# Reading a nanobody interface on a putative quinol monooxygenase

The target was a putative quinol monooxygenase from Rhodobacterales, possibly a single domain of that protein.

Target sequence: MADPTVRIEGRLICRDRAQADRIAEFLVEHVRLTRAESACLSFEVTRDPADALVFVVSETFVDAAGFAAHKARMVGTVWAEISEGATRDYVVTGLAPADG

Starting nanobody: QVQLQESGGGLVQAGGSLRLSCAASGRTVSDYIMGWFRQAPGKEREFVATIVGRIVFTYYTDSVKGRFTISRDNAKNTVYLQMNSLKPDDTAVYYCAATDDLGANLKDPKGYPYWGQGTQVTVSS

Predicted structure:
């Protein structure tokens, strides 16, 4: 009965301009790969026009298992490596108790 | 289908240098994630370095950082691994590998469908 949807809203804050530019260069592929996940309901990442180091993130996954699968997929990928050390200032809602 | 051929292996004294080449044919290296792996006797194939063909990005396993440099020459359709300050623990068959899956795990050999035949590097103490 409870809505299982996991929602992520926030800001990805890069260490420096070089990191932000590299992320921007790969972003089209990252979005495409994430949207191809069966559990991904929506995924948007937009560079903040007021701050070149910041990307505004809005993500929705069908449930906690889908969100966990998304995180697991990214381990060791290009995205994981180019985004290493960036600050993720995210609010995550809709997570059920994880260890049930 | 891309075809890969390694060269440049050989015997070298500890502290020495070698440059490996990976010549590609059939397809352009700039369309691929290109990687170097190595396999020592009795061990599994392990990740060494990667270069992504469409963006400015390289990545190295910790044990080779600062000593090895991966690069590419798109005009020659070739990827290189410059290996400096070689140690006996670097002794292995070195393999060039390629994938066009931009979501692949860079360090996992299973993510790379295309492989060269390998070139032997032996570092004597």
């Amino acid at each position: 009965m409870a809505d299982p949807t996991v929602r992520i809203e926030g800001r990805l804050i890069c260490r420096d301009r070089a990191q932000a530019d590299r992320i921007a260069e790969f972003l089209v592929e990252h979005v495409r790969l994430t949207r191809a996940e069966s559990a991904c309901l929506s995924f948007e990442v937009t560079r903040d026009p007021a701050d070149a180091l910041v990307f505004v993130v809005s993500e929705t996954f069908v449930d906690a298992a889908g969100f966990a699968a998304h995180k697991a997929r990214m381990v060791g990928t290009v995205w994981a490596e180019i985004s290493e050390g960036a600050t993720r200032d995210y609010v995550v809602t809709g997570l059920a108790p994880a260890d049930g | 289908q891309v075809q890969l051929q390694e060269s440049g292996g050989g015997l070298v004294q500890a502290g020495g240098s070698l440059r490996l080449s990976c010549a590609a044919s059939g397809r352009t290296v700039s369309d691929y994630i290109m990687g170097w792996f190595r396999q020592a006797p009795g061990k599994e194939r392990e990740f060494v370095a990667t270069i992504v063909g469409r963006i400015v990005f390289t990545y190295y396993t910790d044990s080779v950082k600062g000593r090895f440099t991966i690069s590419r020459d798109n005009a020659k359709n070739t990827v290189y691994l410059q290996m400096n300050s070689l140690k006996p623990d670097d002794t292995a068959v070195y393999y060039c590998a390629a994938t066009d899956d931009l979501g692949a795990n860079l360090k996992d050999p299973k993510g790379y469908p295309y492989w060269g035949q390998g070139t032997q590097v032996t570092v004597s103490s």

Residues are numbered sequentially along each chain, not by an antibody scheme. The site on the target joined a helical stretch bearing R22, E25, F26 and E29 to a loop, V75 to T77, and the helix that follows it with V78, E81 and I82. The nanobody met this mix of greasy and charged groups mainly through CDR2 and CDR3.

All structures and outcomes here came from prediction, and none from experiment. Each trial altered the template, meaning the best design up to that point, and was compared with it. Every change was made in the binder.

## Trial 1: I55P and L106N

I55P replaced a CDR2 isoleucine resting on target E25 and F26. L106N replaced a CDR3 leucine that lay against target T77 and V78 and shared a backbone hydrogen bond with G76. In the template, the pair seemed highly unfavorable to predicted binding. The variant could not be placed reliably on the target. Both loops had given up a hydrophobic contact residue, so either change could have been responsible.

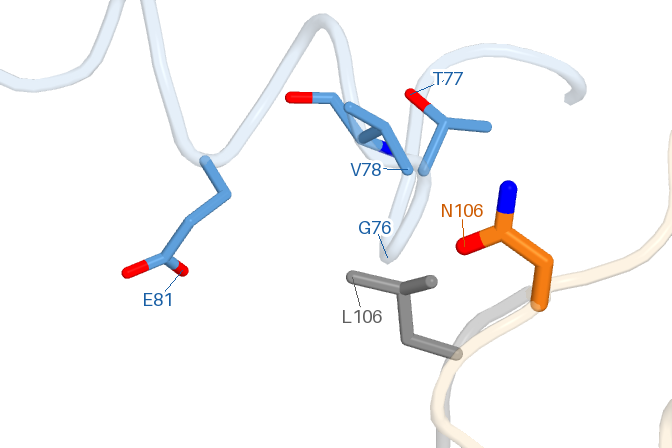
L106N near target G76, T77, V78 and E81, with the old side chain gray, the new one orange and the target's residues blue. In every panel, a dashed line is a polar contact in that particular model; the description keeps to bonds found in a majority of the models.

## Trial 2: I55P and A104P

I55P again removed the isoleucine on target E25 and F26, while A104P replaced a CDR3 alanine that grazed target G76 to V78. For predicted binding, the combination was strongly detrimental. No trustworthy binding arrangement emerged. Proline restricts the backbone and lacks an amide hydrogen, so it may have distorted either loop.

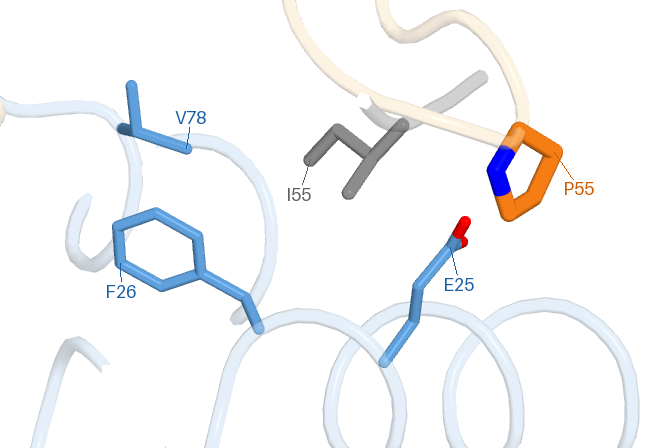
I55P, overlaid on the template's pose, near target E25, F26 and V78.

## Trial 3: F57L and L102A

F57L shrank a CDR2 side chain touching target R22, E81 and I82, and L102A trimmed a CDR3 leucine lying on target F26 and E29. Here the changes lowered predicted binding sharply. Binder A102 kept the same neighbors, but L57 reached only I82, and binder V56 lost its backbone hydrogen bond to target R22. The smaller side chains probably buried less surface.

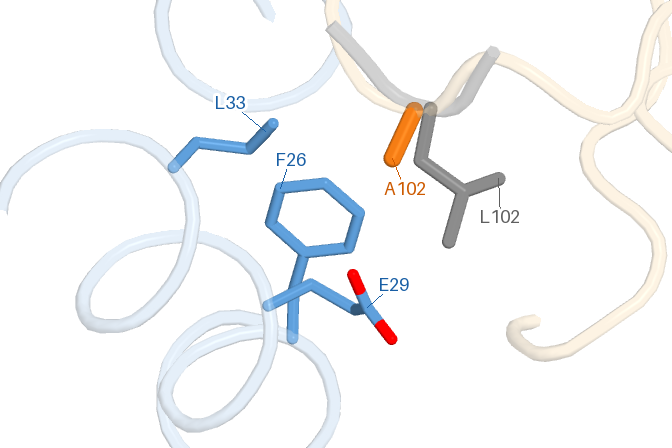
L102A near target F26, E29 and L33.

## Trial 4: L102E

L102E put an acid in place of the leucine on target F26 and E29. The change seemed unfavorable to modelled binding. The glutamate touched both residues but brought its negative charge close to E29. Repulsion, together with a less hydrophobic partner for F26, was the likely cost.

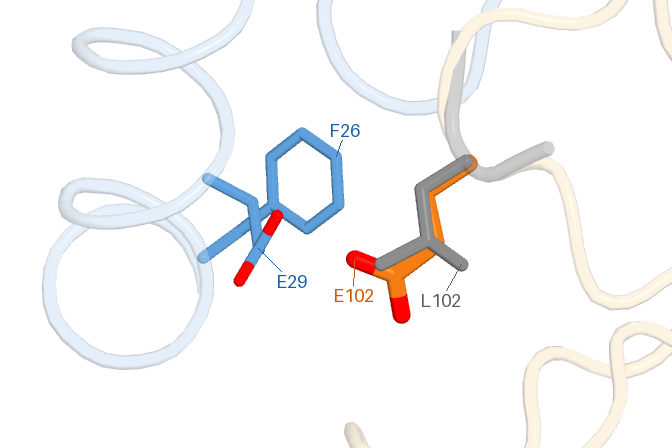
L102E beside target F26 and E29.

## Trial 5: R54G

R54G removed a CDR2 arginine that only brushed target E25. For computed binding, this was detrimental. The glycine made no lasting contact. So small a loss explained little, though glycine may have loosened the loop.

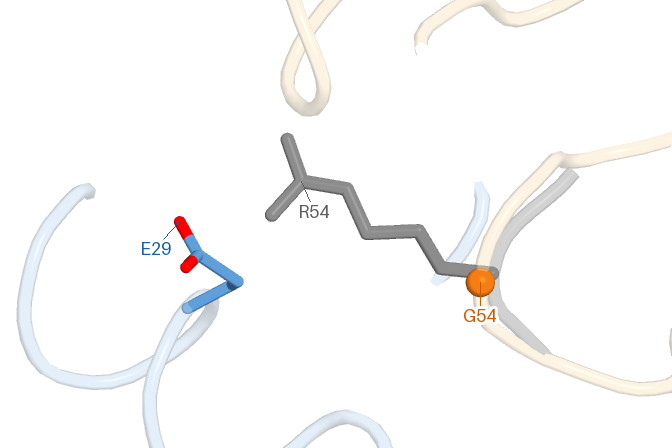
R54G near target E29.

## Trial 6: I33L and D101N

I33L altered a CDR1 residue in faint contact with target V78, and D101N neutralized a CDR3 aspartate with no regular target partner. Here the pair raised predicted binding, and both changes entered the template. Binder L33 still only grazed V78, N101 lightly met the target's own L33, and binder F57 gained contact with V78. Better seating of F57, or less negative charge facing an acidic site, may have helped, but neither change was tested alone.

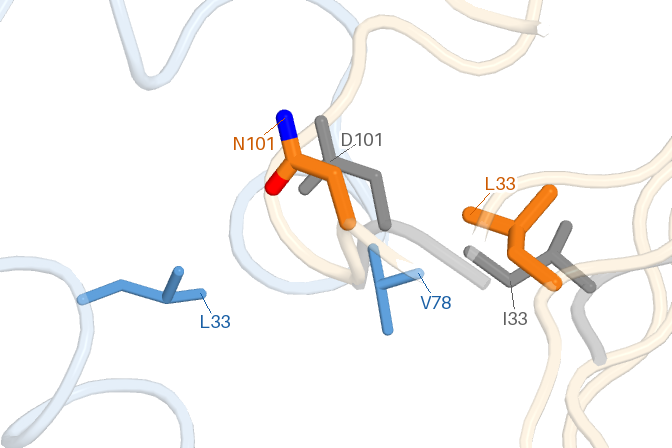
Binder changes I33L and D101N, with target L33 and V78.

## Trial 7: R54H and L106M

R54H replaced an arginine that now had no consistent target contact. L106M replaced the leucine resting on target T77 and backbone-bonded to G76. The pair seemed inconsequential for predicted binding and was not kept. Binder H54 skimmed target E29, while M106 preserved the bond and touched T77 and V78. Methionine, flexible and nonpolar, plausibly did the leucine's job.

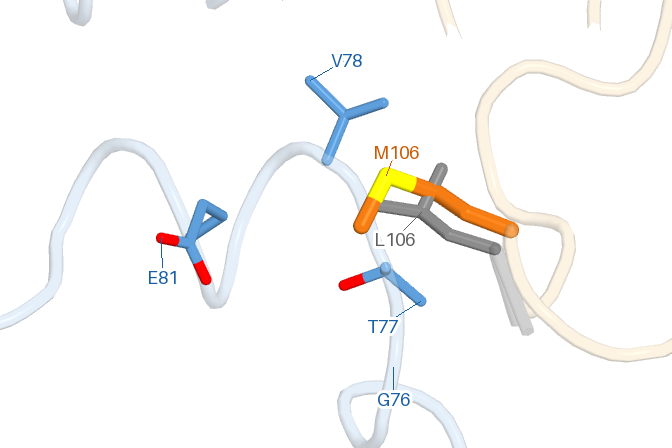
L106M with target G76, T77, V78 and E81.

## Trial 8: F57Y

F57Y added a hydroxyl to the ring lying against target V78, E81 and I82. For modelled binding, the addition was detrimental. The tyrosine kept E81 and I82 but traded V78 for R22. Accommodating the polar tip may have drawn the ring off its hydrophobic seat.

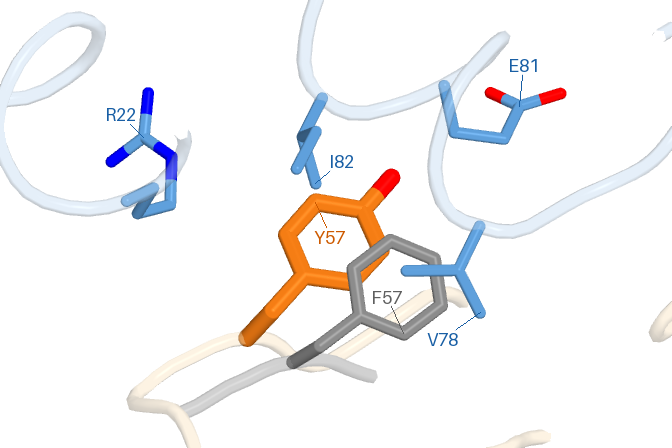
F57Y among target R22, V78, E81 and I82.

## Trial 9: L33S and F57G

L33S replaced the binder leucine at the edge of target V78, and F57G deleted the ring covering target V78, E81 and I82. Here expected binding fell steeply. The prediction offered no dependable placement for the nanobody. Stripping hydrophobic cover from around V78 was a likely cause, although the two changes could not be separated.

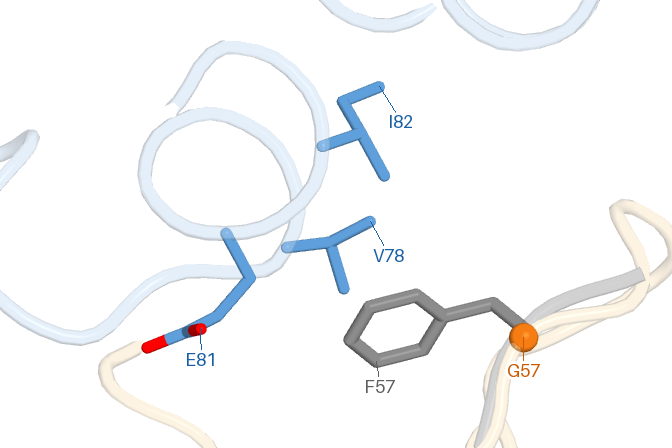
F57G, overlaid on the template's pose, near target V78, E81 and I82.

## Trial 10: A104R and N105Y

A104R enlarged an alanine that brushed target G76 and T77. N105Y replaced a CDR3 asparagine that touched G76 and hydrogen-bonded to the backbone of target V75. Together they seemed very unfavorable to predicted binding. Binder R104 found no new partners, and Y105 stayed against G76 but lacked the hydrogen bond. Losing that bond may have mattered, as may the added bulk at either position.

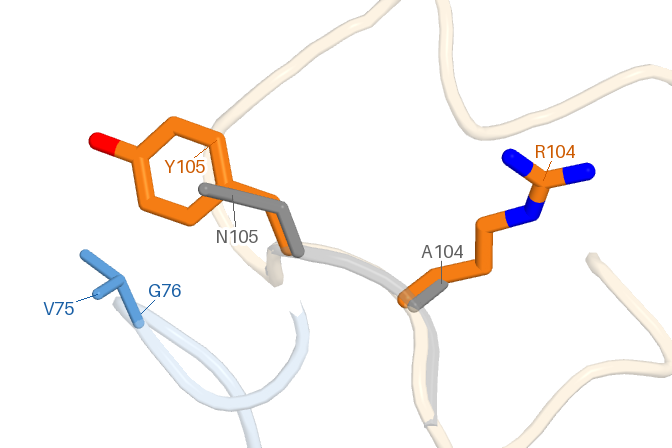
N105Y and A104R beside target V75 and G76.

## Trial 11: L102V

L102V shortened the side chain on target F26 and E29 while keeping it nonpolar. For computed binding, it was detrimental. Valine touched the same residues, so the contacts alone did not explain the drop. Its shorter reach perhaps made for a looser fit.

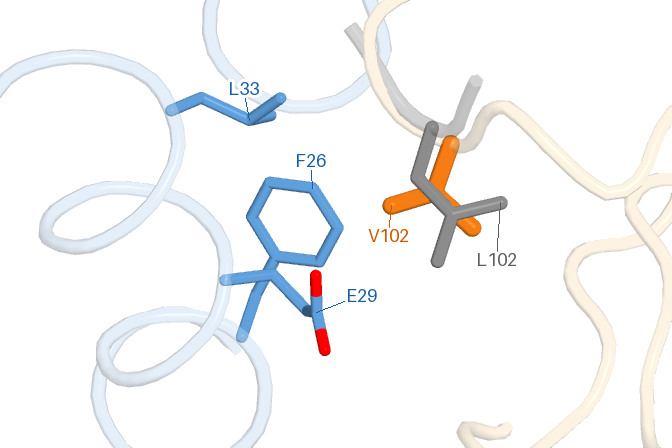
L102V near target F26, E29 and L33.

## Trial 12: L102I and L106V

L102I reshaped the leucine on target F26 and E29, and L106V shortened the one that touched target T77 and backbone-bonded to G76. Here the changes greatly lowered predicted binding, and the complex had no reliable geometry. Isoleucine and valine both branch right beside the backbone, which may have suited CDR3 poorly even though they are hydrophobic.

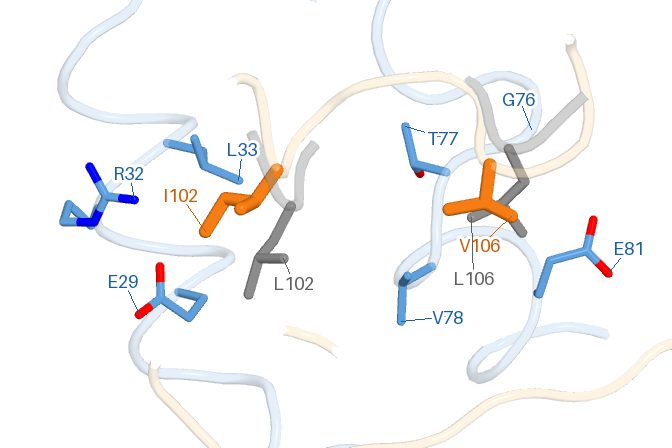
L102I and L106V with target E29, R32, L33, G76, T77, V78 and E81.

## Trial 13: N105K

N105K replaced the asparagine that lay on target G76 and bonded to the V75 backbone. The change seemed favorable to predicted binding and joined the template. The lysine hydrogen-bonded to the backbone of target A72, R73 and V75. Where a helix ends, its carbonyl oxygens lack their usual partners, and a positive amine on a long side chain was probably well suited to cap them.

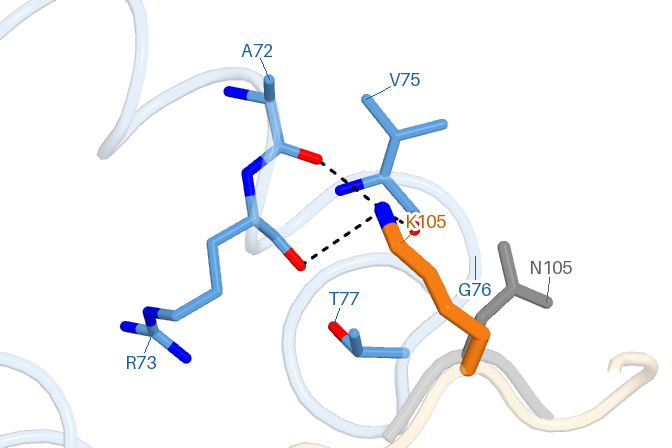
N105K with target A72, R73, V75, G76 and T77.

## Trial 14: G111S

G111S gave a side chain to a CDR3 glycine that stood clear of the target. For modelled binding, it was neutral, and it was not retained. The serine also stayed clear. A salt bridge from binder R54 to target E29, present in this template, disappeared without evident cost, suggesting that it contributed little.

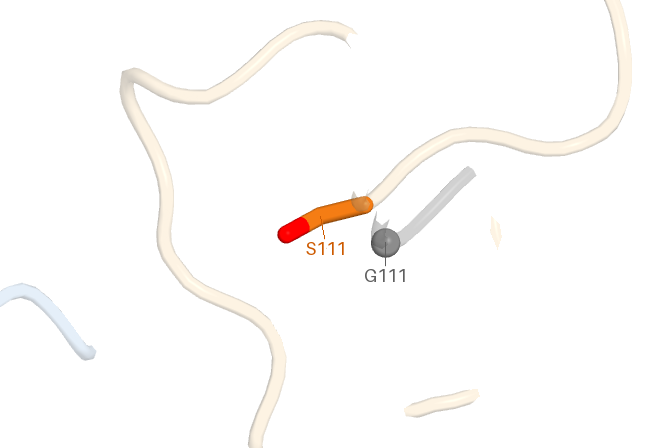
G111S, with no target residue near enough to be drawn.

## Trial 15: V52Y

V52Y put a large aromatic residue in place of a CDR2 valine that only grazed target V78. Here the change raised predicted binding, and it was carried forward. The tyrosine settled against target F26. Binder L33 closed onto target V78, binder L106 rested on G76, and binder V56 regained its backbone hydrogen bond to R22, while the R54 salt bridge to target E29 was lost. The ring probably filled spare room and seated the neighboring residues more snugly.

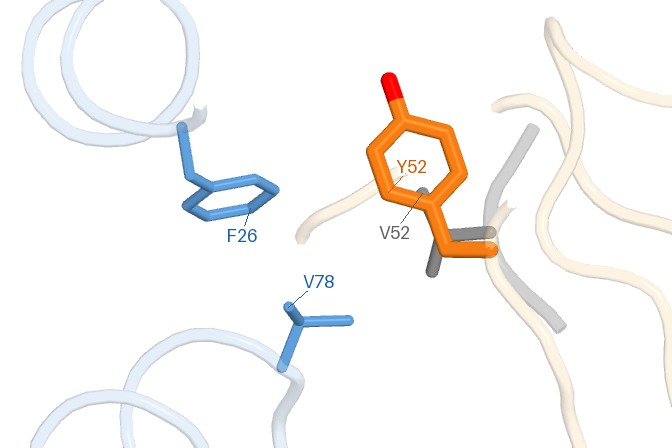
V52Y with target F26 and V78.

## Trial 16: L106R

L106R replaced the leucine that now covered target G76, T77 and V78 and backbone-bonded to G76. It seemed highly unfavorable to computed binding. The arginine kept that bond, added another to the G76 backbone and formed a salt bridge with target E81. However, the leucine's close packing vanished, as did the bond from binder V56 to target R22. The polar gains apparently could not repay those losses.

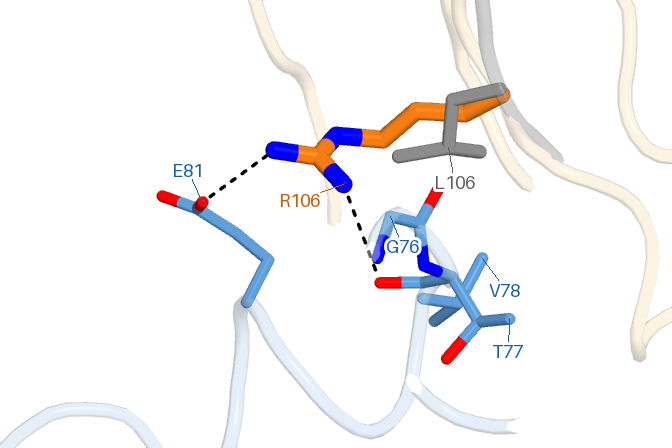
L106R with target G76, T77, V78 and E81.

## Trial 17: F57Y and L106Y

F57Y altered the ring on target V78, E81 and I82, and L106Y replaced the leucine across target G76 to V78. For predicted binding, the pair was severely detrimental. Binder Y57 touched only R22 and I82. Y106 held on to G76 and T77 and hydrogen-bonded to E81, but binder V56 lost its bond to R22. Neither tyrosine covered V78, a plausible reason for the decline.

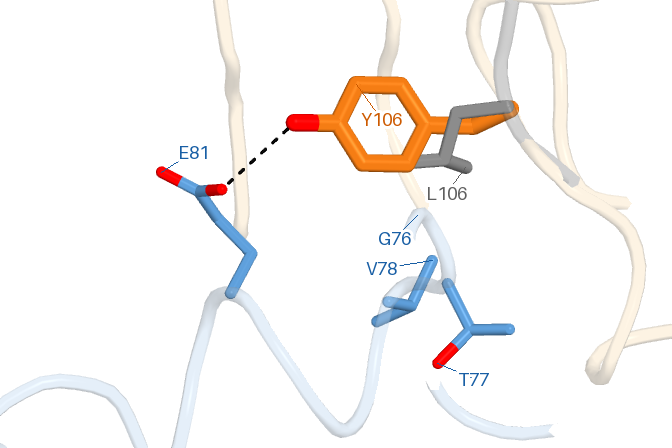
L106Y with target G76, T77, V78 and E81.

## Trial 18: L102N

L102N exchanged the leucine on target F26 and E29 for a polar residue of similar size. Here expected binding dropped sharply. The asparagine hydrogen-bonded to E29 but left F26. Binder K105 gained contact with target V75, while binder L106 no longer nestled against G76. An exposed hydrogen bond, which must compete with water, was probably a poor trade for covering F26.

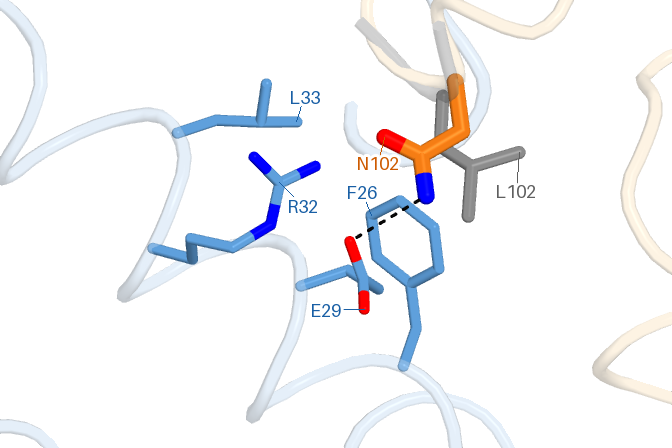
L102N near target F26, E29, R32 and L33.

## Trial 19: Y59S and L102F

Y59S removed a CDR2 ring resting on target E81, and L102F enlarged the leucine on target F26 and E29. The combination seemed unfavorable to predicted binding and was set aside. Binder S59 hydrogen-bonded to E81, and F102 kept the leucine's partners. The salt bridge from binder R54 to target E29 returned, and binder L106 shifted its packing from G76 toward E81. Either the missing tyrosine or the bulkier residue at 102 could have disturbed the fit.

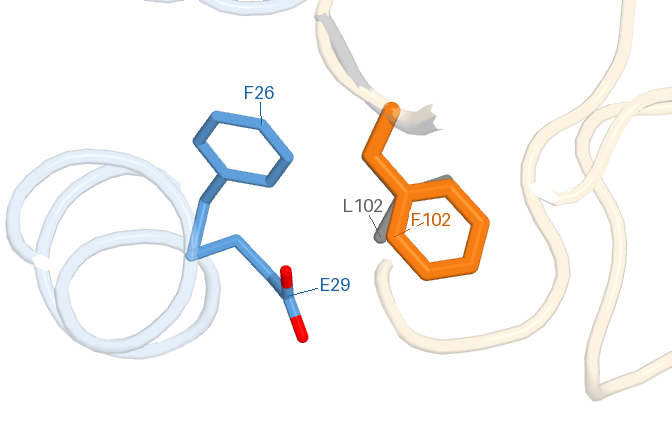
L102F beside target F26 and E29.

## What the target wants from a binder

The best design was the template from trial 15, carrying I33L, V52Y, D101N and N105K. Its interface was modelled with confidence, and it was predicted to bind far better than the starting nanobody.

Final sequence: QVQLQESGGGLVQAGGSLRLSCAASGRTVSDYLMGWFRQAPGKEREFVATIYGRIVFTYYTDSVKGRFTISRDNAKNTVYLQMNSLKPDDTAVYYCAATDNLGAKLKDPKGYPYWGQGTQVTVSS

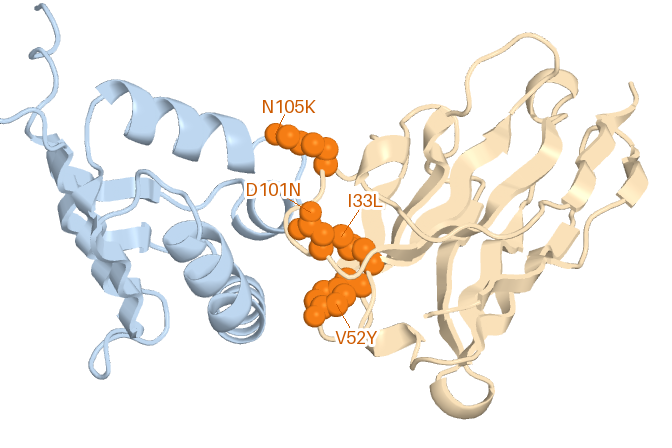
The final complex, with the target pale blue, the binder pale orange and side chains that differ from the start as orange spheres.

The predictions favored hydrophobic cover on two target patches. Around target F26, that meant binder Y52, I55 and L102, with leucine preferred to both valine and polar residues at 102. Around target V78, it meant binder L33, an unhydroxylated F57 that also reached I82, and leucine or perhaps methionine at 106. Binder Y59 rested on target E81, though neither it nor I55 was tested alone.

The favored polar contacts were lysine at binder 105, reaching the target backbone at A72, R73 and V75, and the backbone hydrogen bonds from binder L106 to target G76 and binder V56 to target R22.

The predictions argued against an acid at binder 102, glycine at 54 and, less certainly, prolines in the contacting loops. Above all, they disfavored giving up hydrophobic contact with target F26 or V78 for a hydrogen bond or salt bridge to E29 or E81.